User: The target is a DUF1795 domain-containing protein from Burkholderiaceae.

Target sequence: MKYFTHECSFDIPNLAEDRTVNALTLHCPITGSPFQVVVSRDELIGGEDLVVCIKRQVRMMTRHVSNFRELARREIFRNSNGLQALEIESAFRQANSNYYQVQAVIITRPPSLLVLTLSNQTPLREPHRETWATILDTYRLREVIQQG

Starting minibinder: SNPGRRSLIQHRVLGVMAELEGDREFQIKVLKSFLKGVLDNMHKLDPEEKAEMRRTAKFLRDKIRALQ

Predicted structure:
């Protein structure tokens, strides 16, 4: 199969698993303070739709993550096949530190999911939300081109 | 079977690890904190949920090992 990175492509036979995570450090344009954007991957199971998937996942977060709170939820995109992308904003506490995150869970090619996570250790403010809006507004699924 | 399946806990951990880049000892401390939460609540789960949380525990242990 052809494997693509930001810089290149090459053929890679017998690929069993892609564990790639893209971790990007951004700087707040107002304060210069760093915050993180992470691209990661997941899958739907058992023919579940995104609504069912997220409901189950939030229940597990609430059960297993200290002081987990869902702060907001927003549908990003819906088509004739149902909800395709959902945004969740949350806060939680680990090892005496607070974390504030917003995630977009996006169906790419079913059952495949892409998860975009913006993460900060203080509450999210307007510059973070403007960056997040830009990321979501410019998101486009790459076309798969199969060449032998 | 879902070899590429993660939980949202794993995706949140990835965000936290990115925030803590460069602070290896604190990364380990936070990973152990997540692992404790996963393990302490495992017994309450049905078999399918246990399998998901076992994969999450493995993810956390692998991250800890890579940092040590």
């Amino acid at each position: 199969m052809k494997y693509f990175t930001h810089e290149c492509s090459f053929d890679i036979p017998n690929l069993a698993e892609d564990r790639t995570v893209n971790a990007l450090t951004l700087h707040c344009p107002i304060t210069g303070s760093p915050f993180q954007v992470v691209v990661s991957r997941d899958e739907l199971i058992g023919g579940e739709d995104l609504v069912v998937c997220i409901k189950r996942q939030v229940r597990m977060m609430t059960r297993h993550v200290s002081n987990f709170r869902e702060l907001a939820r927003r549908e990003i995109f819906r088509n004739s096949n149902g909800l395709q992308a959902l945004e969740i904003e949350s806060a939680f506490r680990q090892a005496n530190s607070n974390y504030y995150q917003v995630q977009a869970v996006i169906i790419t090619r079913p059952p495949s999911l892409l998860v975009l996570t913006l993460s900060n250790q203080t509450p999210l403010r307007e510059p973070h939300r403007e960056t997040w809006a830009t990321i979501l507004d410019t998101y486009r699924l790459r076309e798969v081109i199969q060449q032998g | 079977s879902n070899p590429g399946r993660r939980s949202l806990i794993q995706h949140r951990v990835l965000g936290v690890m990115a925030e803590l880049e460069g602070d290896r000892e604190f990364q380990i401390k936070v990973l152990k904190s997540f692992l404790k939460g996963v393990l302490d609540n495992m017994h309450k789960l049905d078999p399918e949920e246990k399998a998901e949380m076992r994969r999450t525990a493995k993810f956390l242990r692998d991250k800890i090992r890579a940092l040590q």

All structures and binding effects here are computed predictions, not experimental measurements.

In the first trial, what do the binder replacements R12Y and F34H do?

Expert: They are predicted to diminish binding greatly. Originally, binder Arg12 hydrogen-bonds to target Ser90, Gln101 and Gln103, while binder Phe34 rests against target Val65, Phe92 and Gln94. The variant cannot be placed reliably, so its contacts are unknown. The starting design remains the parent sequence.

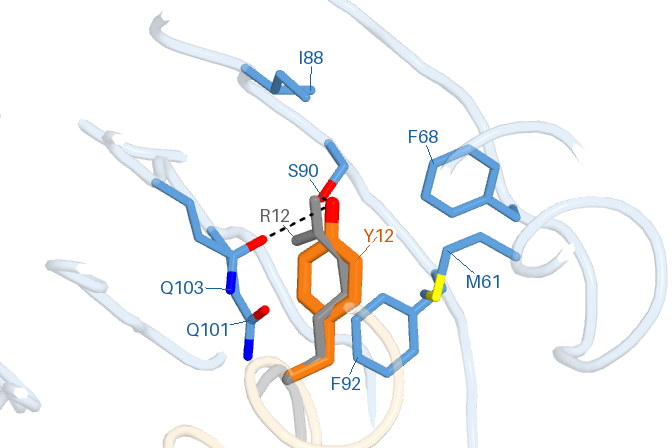
R12Y is shown near target Ser90, Phe92 and Gln103, with the old side chain gray, the new one orange and target residues blue. Dashes in these pictures mark polar contacts in a single prediction; the description keeps to bonds found in a majority of the models.

User: What about G15T with S33R?

Expert: A large predicted loss, with no dependable pose. In the parent sequence, Gly15 grazes target Val38 and Thr117, and Ser33 hydrogen-bonds to target Gln94. Either larger side chain might crowd the interface.

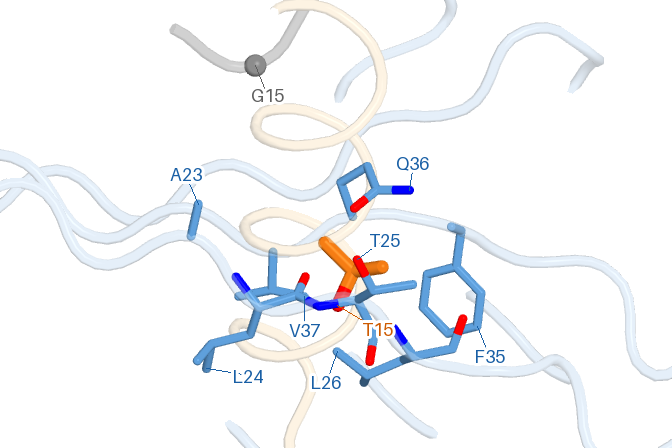
G15T is overlaid on the parent pose, near target Ala23, Phe35 and Gln36.

User: And G4N with L45D?

Expert: The modelled interface improves greatly. Binder Leu45 lay against target Met60 and Arg63; aspartate in this loop forms a salt bridge with Arg63 and a hydrogen bond to target His64. Binder Lys44 also gains contact with Arg63, while binder Asn4 has no stable partner. Charge pairing is the likely benefit, though neither replacement is isolated. Both enter the parent sequence.

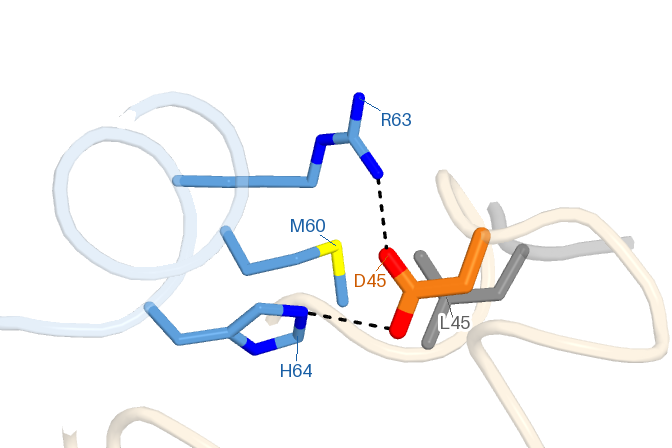
L45D is shown with target Met60, Arg63 and His64.

User: How do L20F and N41Y fare?

Expert: They are expected to reduce affinity sharply. Binder Leu20 only brushed the target, but binder Asn41 hydrogen-bonded to the backbone of target Arg63 and touched His64. Tyrosine may be too long for that bond, although no reliable pose supports the idea.

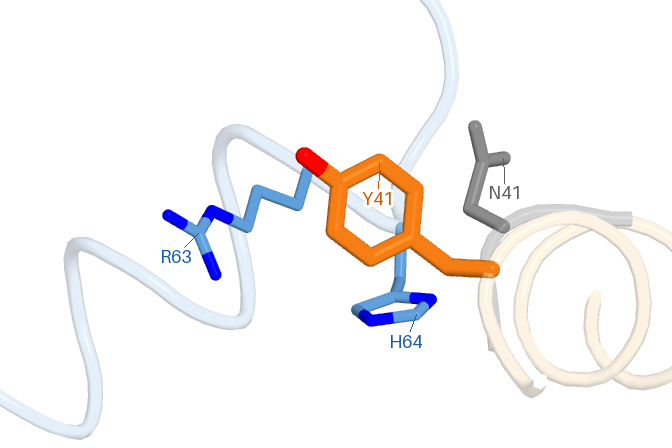
N41Y appears beside target Arg63 and His64.

User: What follows from L14K and E19L?

Expert: The modelled interface deteriorates severely, leaving the pose uncertain. Binder Leu14 covered target Val21, and binder Glu19 hydrogen-bonded to target Ser119 and the backbone of Asn120 and Gln121. Lysine brings charge to a nonpolar contact and leucine cannot make those bonds, so both could contribute.

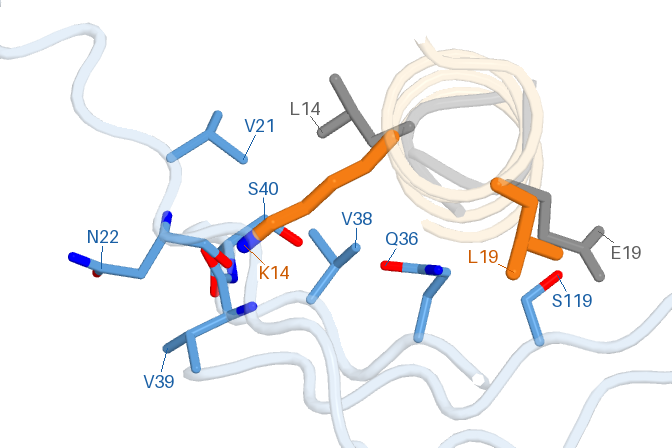
E19L and L14K are overlaid on the parent pose, near target Val21, Gln36 and Ser119.

User: What about H11I and A18Y?

Expert: The predicted loss is large, and no trustworthy pose emerges. Binder His11 hydrogen-bonded to target Ser40 and Asp42, which an isoleucine side chain cannot do. Binder Ala18 sat against target Gln36, where tyrosine may lack room.

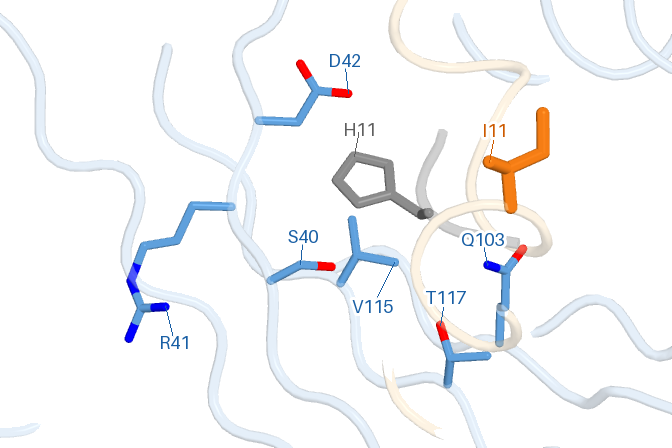
H11I is overlaid on the parent pose, near target Ser40, Asp42 and Val115.

User: How does the trial of N2L and V16W go?

Expert: The pair is predicted to diminish binding strongly. Binder Val16 touched target Phe92 and Tyr99; tryptophan hydrogen-bonds to Tyr99 but leaves Phe92. Binder position 2 has no lasting contact in either model, so a compact nonpolar residue at 16 may suit these aromatic rings better.

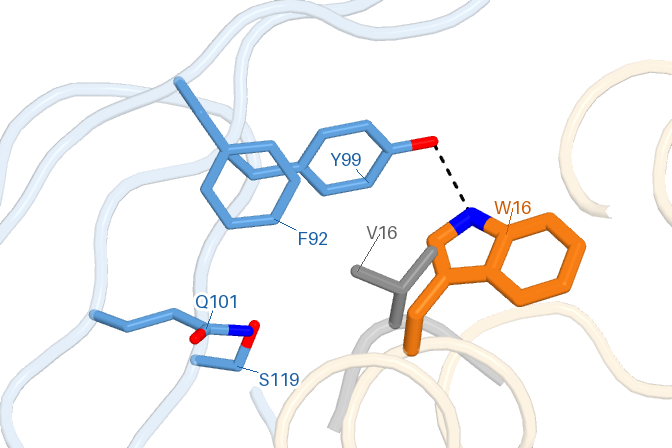
V16W is shown near target Phe92 and Tyr99.

User: And L8F with E19Q?

Expert: These are expected to enhance affinity. In the binder's first helix, Leu8 touched target Gln57 and Met61; phenylalanine keeps both and also reaches Cys53, Ile54 and Val105, plausibly filling a hydrophobic pocket. Binder Gln19 drops the charge but retains hydrogen bonds to target Ser119 and the Asn120 backbone. The credit cannot be divided, and both join the parent sequence.

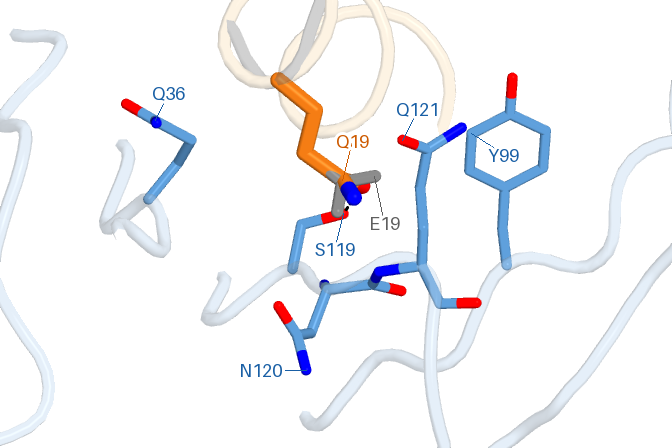
E19Q is shown with target Gln36, Tyr99, Ser119 and Asn120.

User: What do Q19L and D45L do?

Expert: The modelled interface deteriorates. Binder Leu19 keeps glutamine's neighbours but loses its hydrogen bonds. Binder Leu45 returns to target Met60, giving up the salt bridge to Arg63 and the bond to His64. Losing polar partners at either site could explain the result.

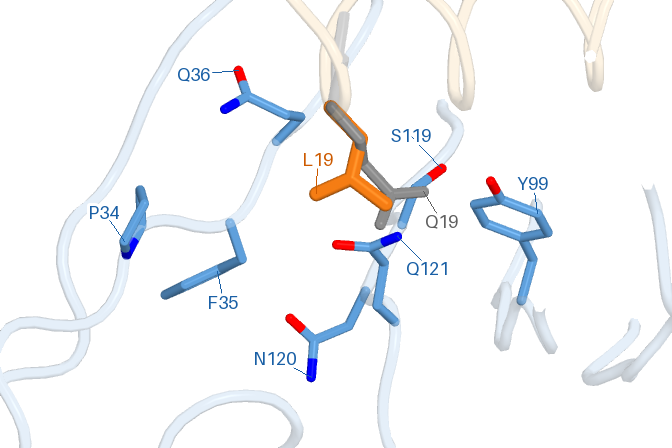
Q19L appears among target Gln36, Tyr99, Ser119 and Asn120.

User: What about G15Q with E52I?

Expert: This is a predicted loss. Unlike glycine, binder Gln15 presses against target Val38 and Thr117 and bonds to the Gln36 backbone, but binder Arg12 loses its backbone bond to target Gln101. In the binder's third helix, Ile52 trades a salt bridge with target Arg56 and a hydrogen bond to Gln57 for contact with Met60. The added packing apparently does not compensate.

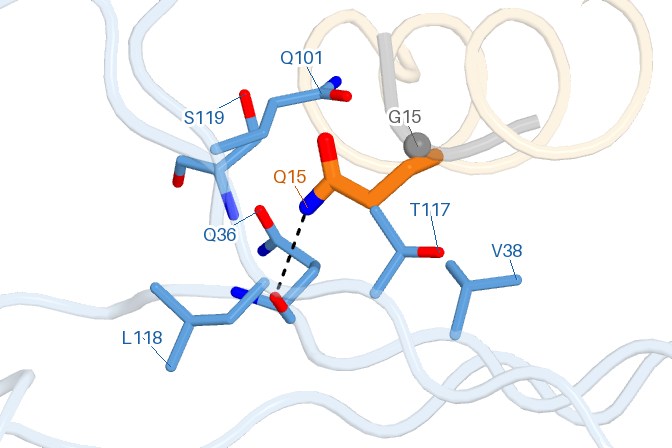
G15Q is shown near target Gln36, Val38 and Thr117.

User: And V38H with D45K?

Expert: They are expected to reduce affinity substantially. Binder Lys45 puts a positive charge beside target Arg63, probably turning attraction into repulsion. Binder His38 touches target His64 but lacks the backbone hydrogen bond that valine made to it, which may add to the cost.

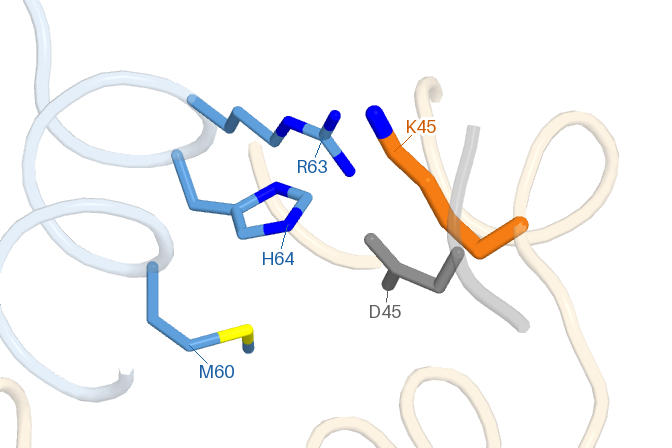
D45K is shown with target Met60, Arg63 and His64.

User: How do I9W and K44M fare?

Expert: The modelled interface deteriorates markedly. Their own contacts do not explain it: binder position 9 still meets target Met61, His64 and Val65, and position 44 still meets Arg63. Binder Phe8 loses target Met61, however, so the bulky tryptophan may displace the helix.

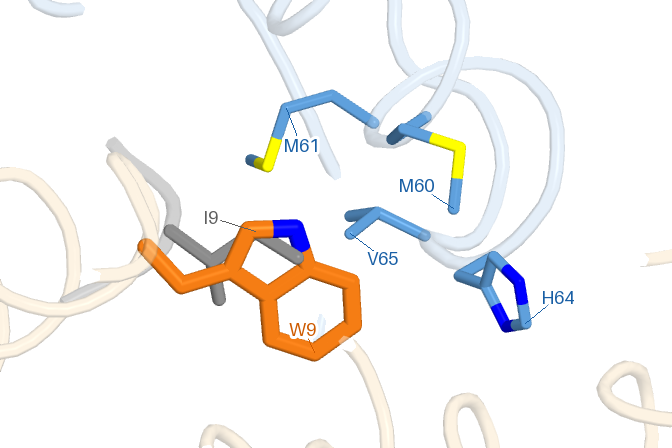
I9W appears beside target Met61, His64 and Val65.

User: What happens with L20D and F34Y?

Expert: A large loss is predicted. Binder Asp20 gains hydrogen bonds to target Tyr99 and Gln121, which leucine only skimmed. But binder Tyr34 lacks phenylalanine's contact with target Phe92, and binder Ser33 loses target Ala95. A shifted second helix, or the cost of partly burying aspartate, might outweigh the new bonds.

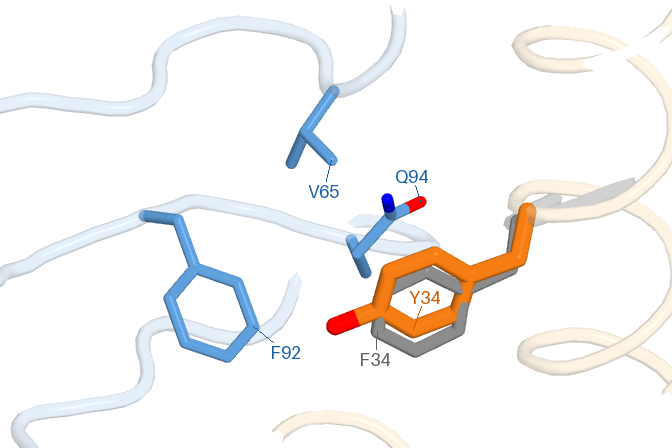
F34Y is shown with target Val65, Phe92 and Gln94.

User: What about G15L and G37L?

Expert: They are predicted to diminish binding severely, and the variant has no reliable placement. Binder Gly15 lay close to the target's strands, and binder Gly37 made a backbone hydrogen bond to target His64. Leucine could obstruct either close approach.

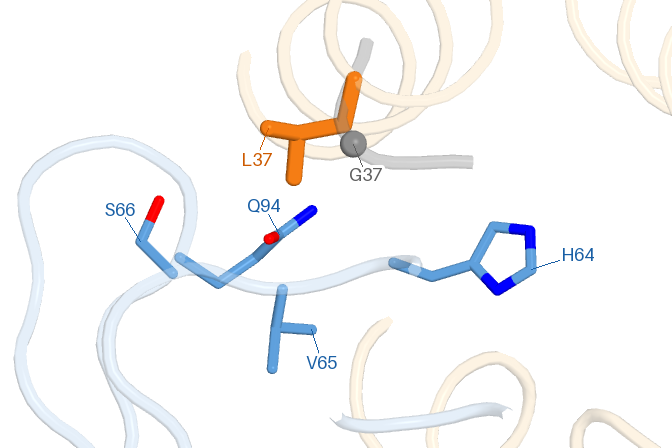
G37L is shown near target His64, Val65 and Gln94.

User: And the trial of H11Y with F34K?

Expert: Expected affinity falls steeply, with the new contacts unresolved. Tyrosine may not fit where binder His11 bonded to target Ser40 and Asp42, and lysine puts a charge where binder Phe34 met the ring of target Phe92.

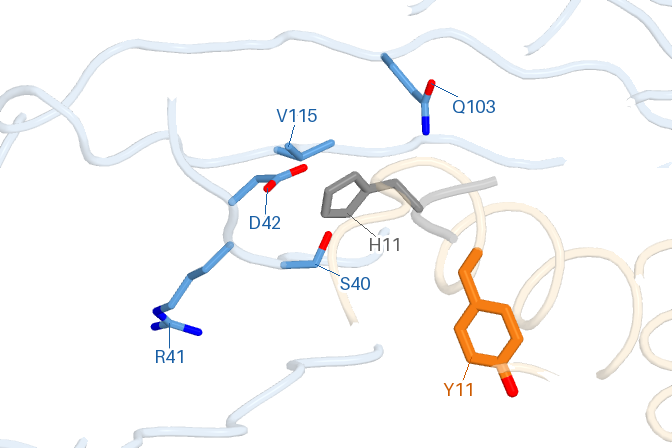
H11Y is overlaid on the parent pose, near target Ser40, Asp42 and Val115.

User: What do R12Y and S33T do?

Expert: Predicted binding is about unchanged, so the parent sequence stays. Binder Tyr12 loses arginine's side-chain bonds to target Ser90 and Gln101, but keeps Met61, Phe92 and Gln103 and adds Phe68. Binder Thr33 touches target Gln94 without serine's hydrogen bonds. Tyrosine is tolerated here, which casts suspicion on F34H in the first trial, although the parent sequence differed.

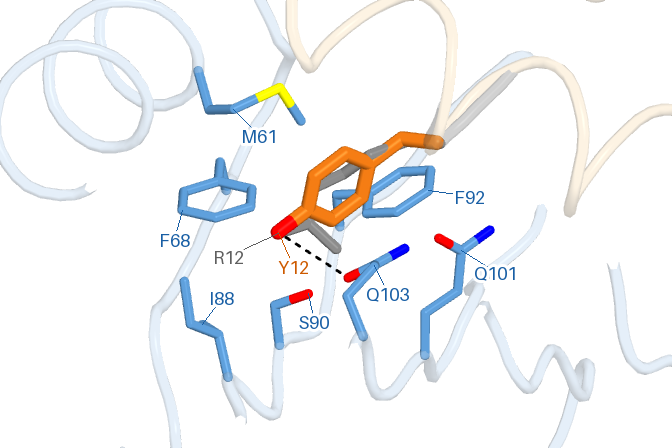
R12Y appears among target Met61, Phe68, Phe92 and Gln103.

User: How about H11S with R12I?

Expert: The modelled interface holds roughly level, and neither is kept. Binder Ser11 preserves the hydrogen bond to target Ser40, though not to Asp42. Binder Ile12 lacks arginine's side-chain bonds but nestles against target Met61, Phe68 and Phe92, suggesting that nonpolar contact can substitute for them.

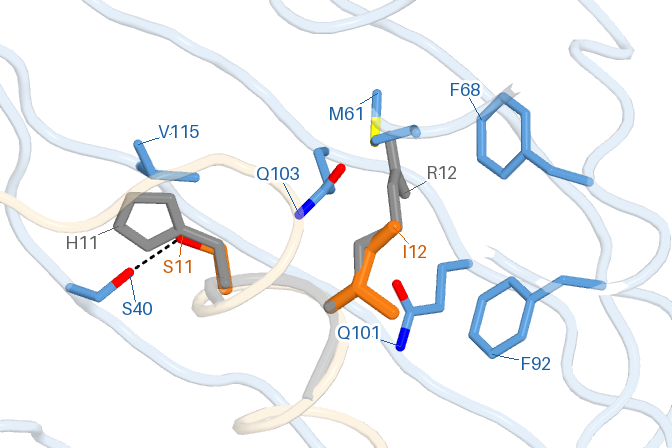
R12I and H11S are shown with target Ser40, Met61, Phe68 and Phe92.

User: What follows from P3Y and F34H?

Expert: They are expected to reduce affinity. Binder Tyr3 reaches target Arg41, whereas proline hardly met the target. Binder His34 hydrogen-bonds to target Gln94 but loses Phe92, as tyrosine did. That recurring loss suggests a preference for phenylalanine's nonpolar ring.

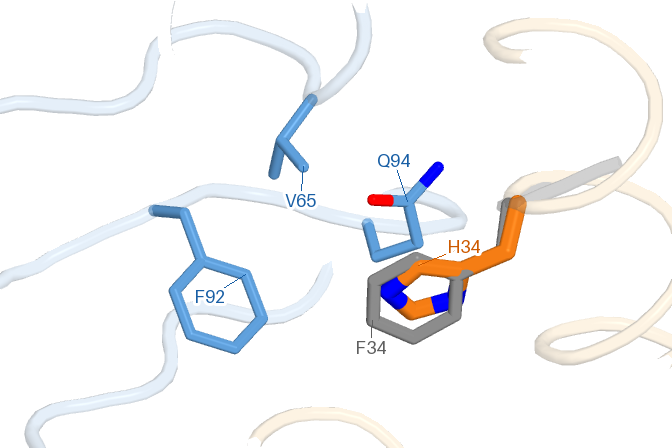
F34H is shown with target Val65, Phe92 and Gln94.

User: And R5A with D45N?

Expert: There is no appreciable predicted change, and the parent sequence stands. Binder Ala5 sheds arginine's possible repulsion with target Arg56, along with most of its contact with Ile45. Binder Asn45 loses the salt bridge but hydrogen-bonds to target Arg63 and His64. Neutral hydrogen bonding may suffice there, or the replacements may offset each other.

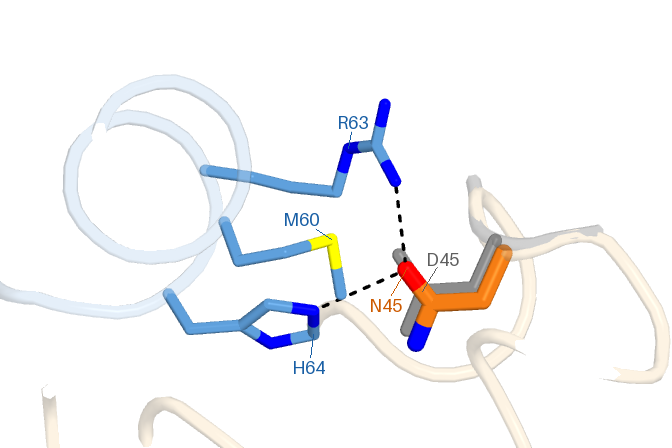
D45N appears beside target Met60, Arg63 and His64.

User: Which design comes out best overall, and what does this target want from a binder?

Expert: The best predicted design carries G4N, L8F, E19Q and L45D, which together are predicted to boost binding greatly over the start, with a confidently modelled interface.

Its sequence is: SNPNRRSFIQHRVLGVMAQLEGDREFQIKVLKSFLKGVLDNMHKDDPEEKAEMRRTAKFLRDKIRALQ

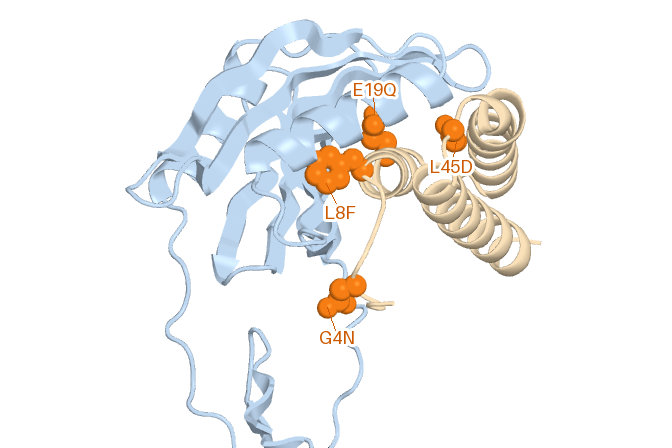
The whole final complex is shown with the target pale blue, the binder pale orange and side chains that differ from the start as orange spheres.

Because the replacements came in pairs, preferences at single positions are inferences. The predictions favor a first binder helix that lays nonpolar side chains against the target: Phe8 toward target Ile54 and Val105, Ile9 on Met61 and Val65, and a compact Val16 against Phe92 and Tyr99. Binder position 12 accepts arginine, tyrosine or isoleucine, all of which reach target Met61 and Phe92. The second helix adds Phe34 against that same Phe92.

Around this core, the predictions favor matched polar groups: histidine or serine at binder position 11 for target Ser40, glutamine or glutamate at 19 for target Ser119 and Asn120, aspartate or perhaps asparagine at 45 for target Arg63 and His64, and glutamate at 52 for target Arg56.

They disfavor enlarging binder Gly15 or Gly37, tryptophan at 9 or 16, tyrosine at 11 or 41, more polar residues at 34, nonpolar residues at the hydrogen-bonding sites, and a positive charge at 45 facing target Arg63.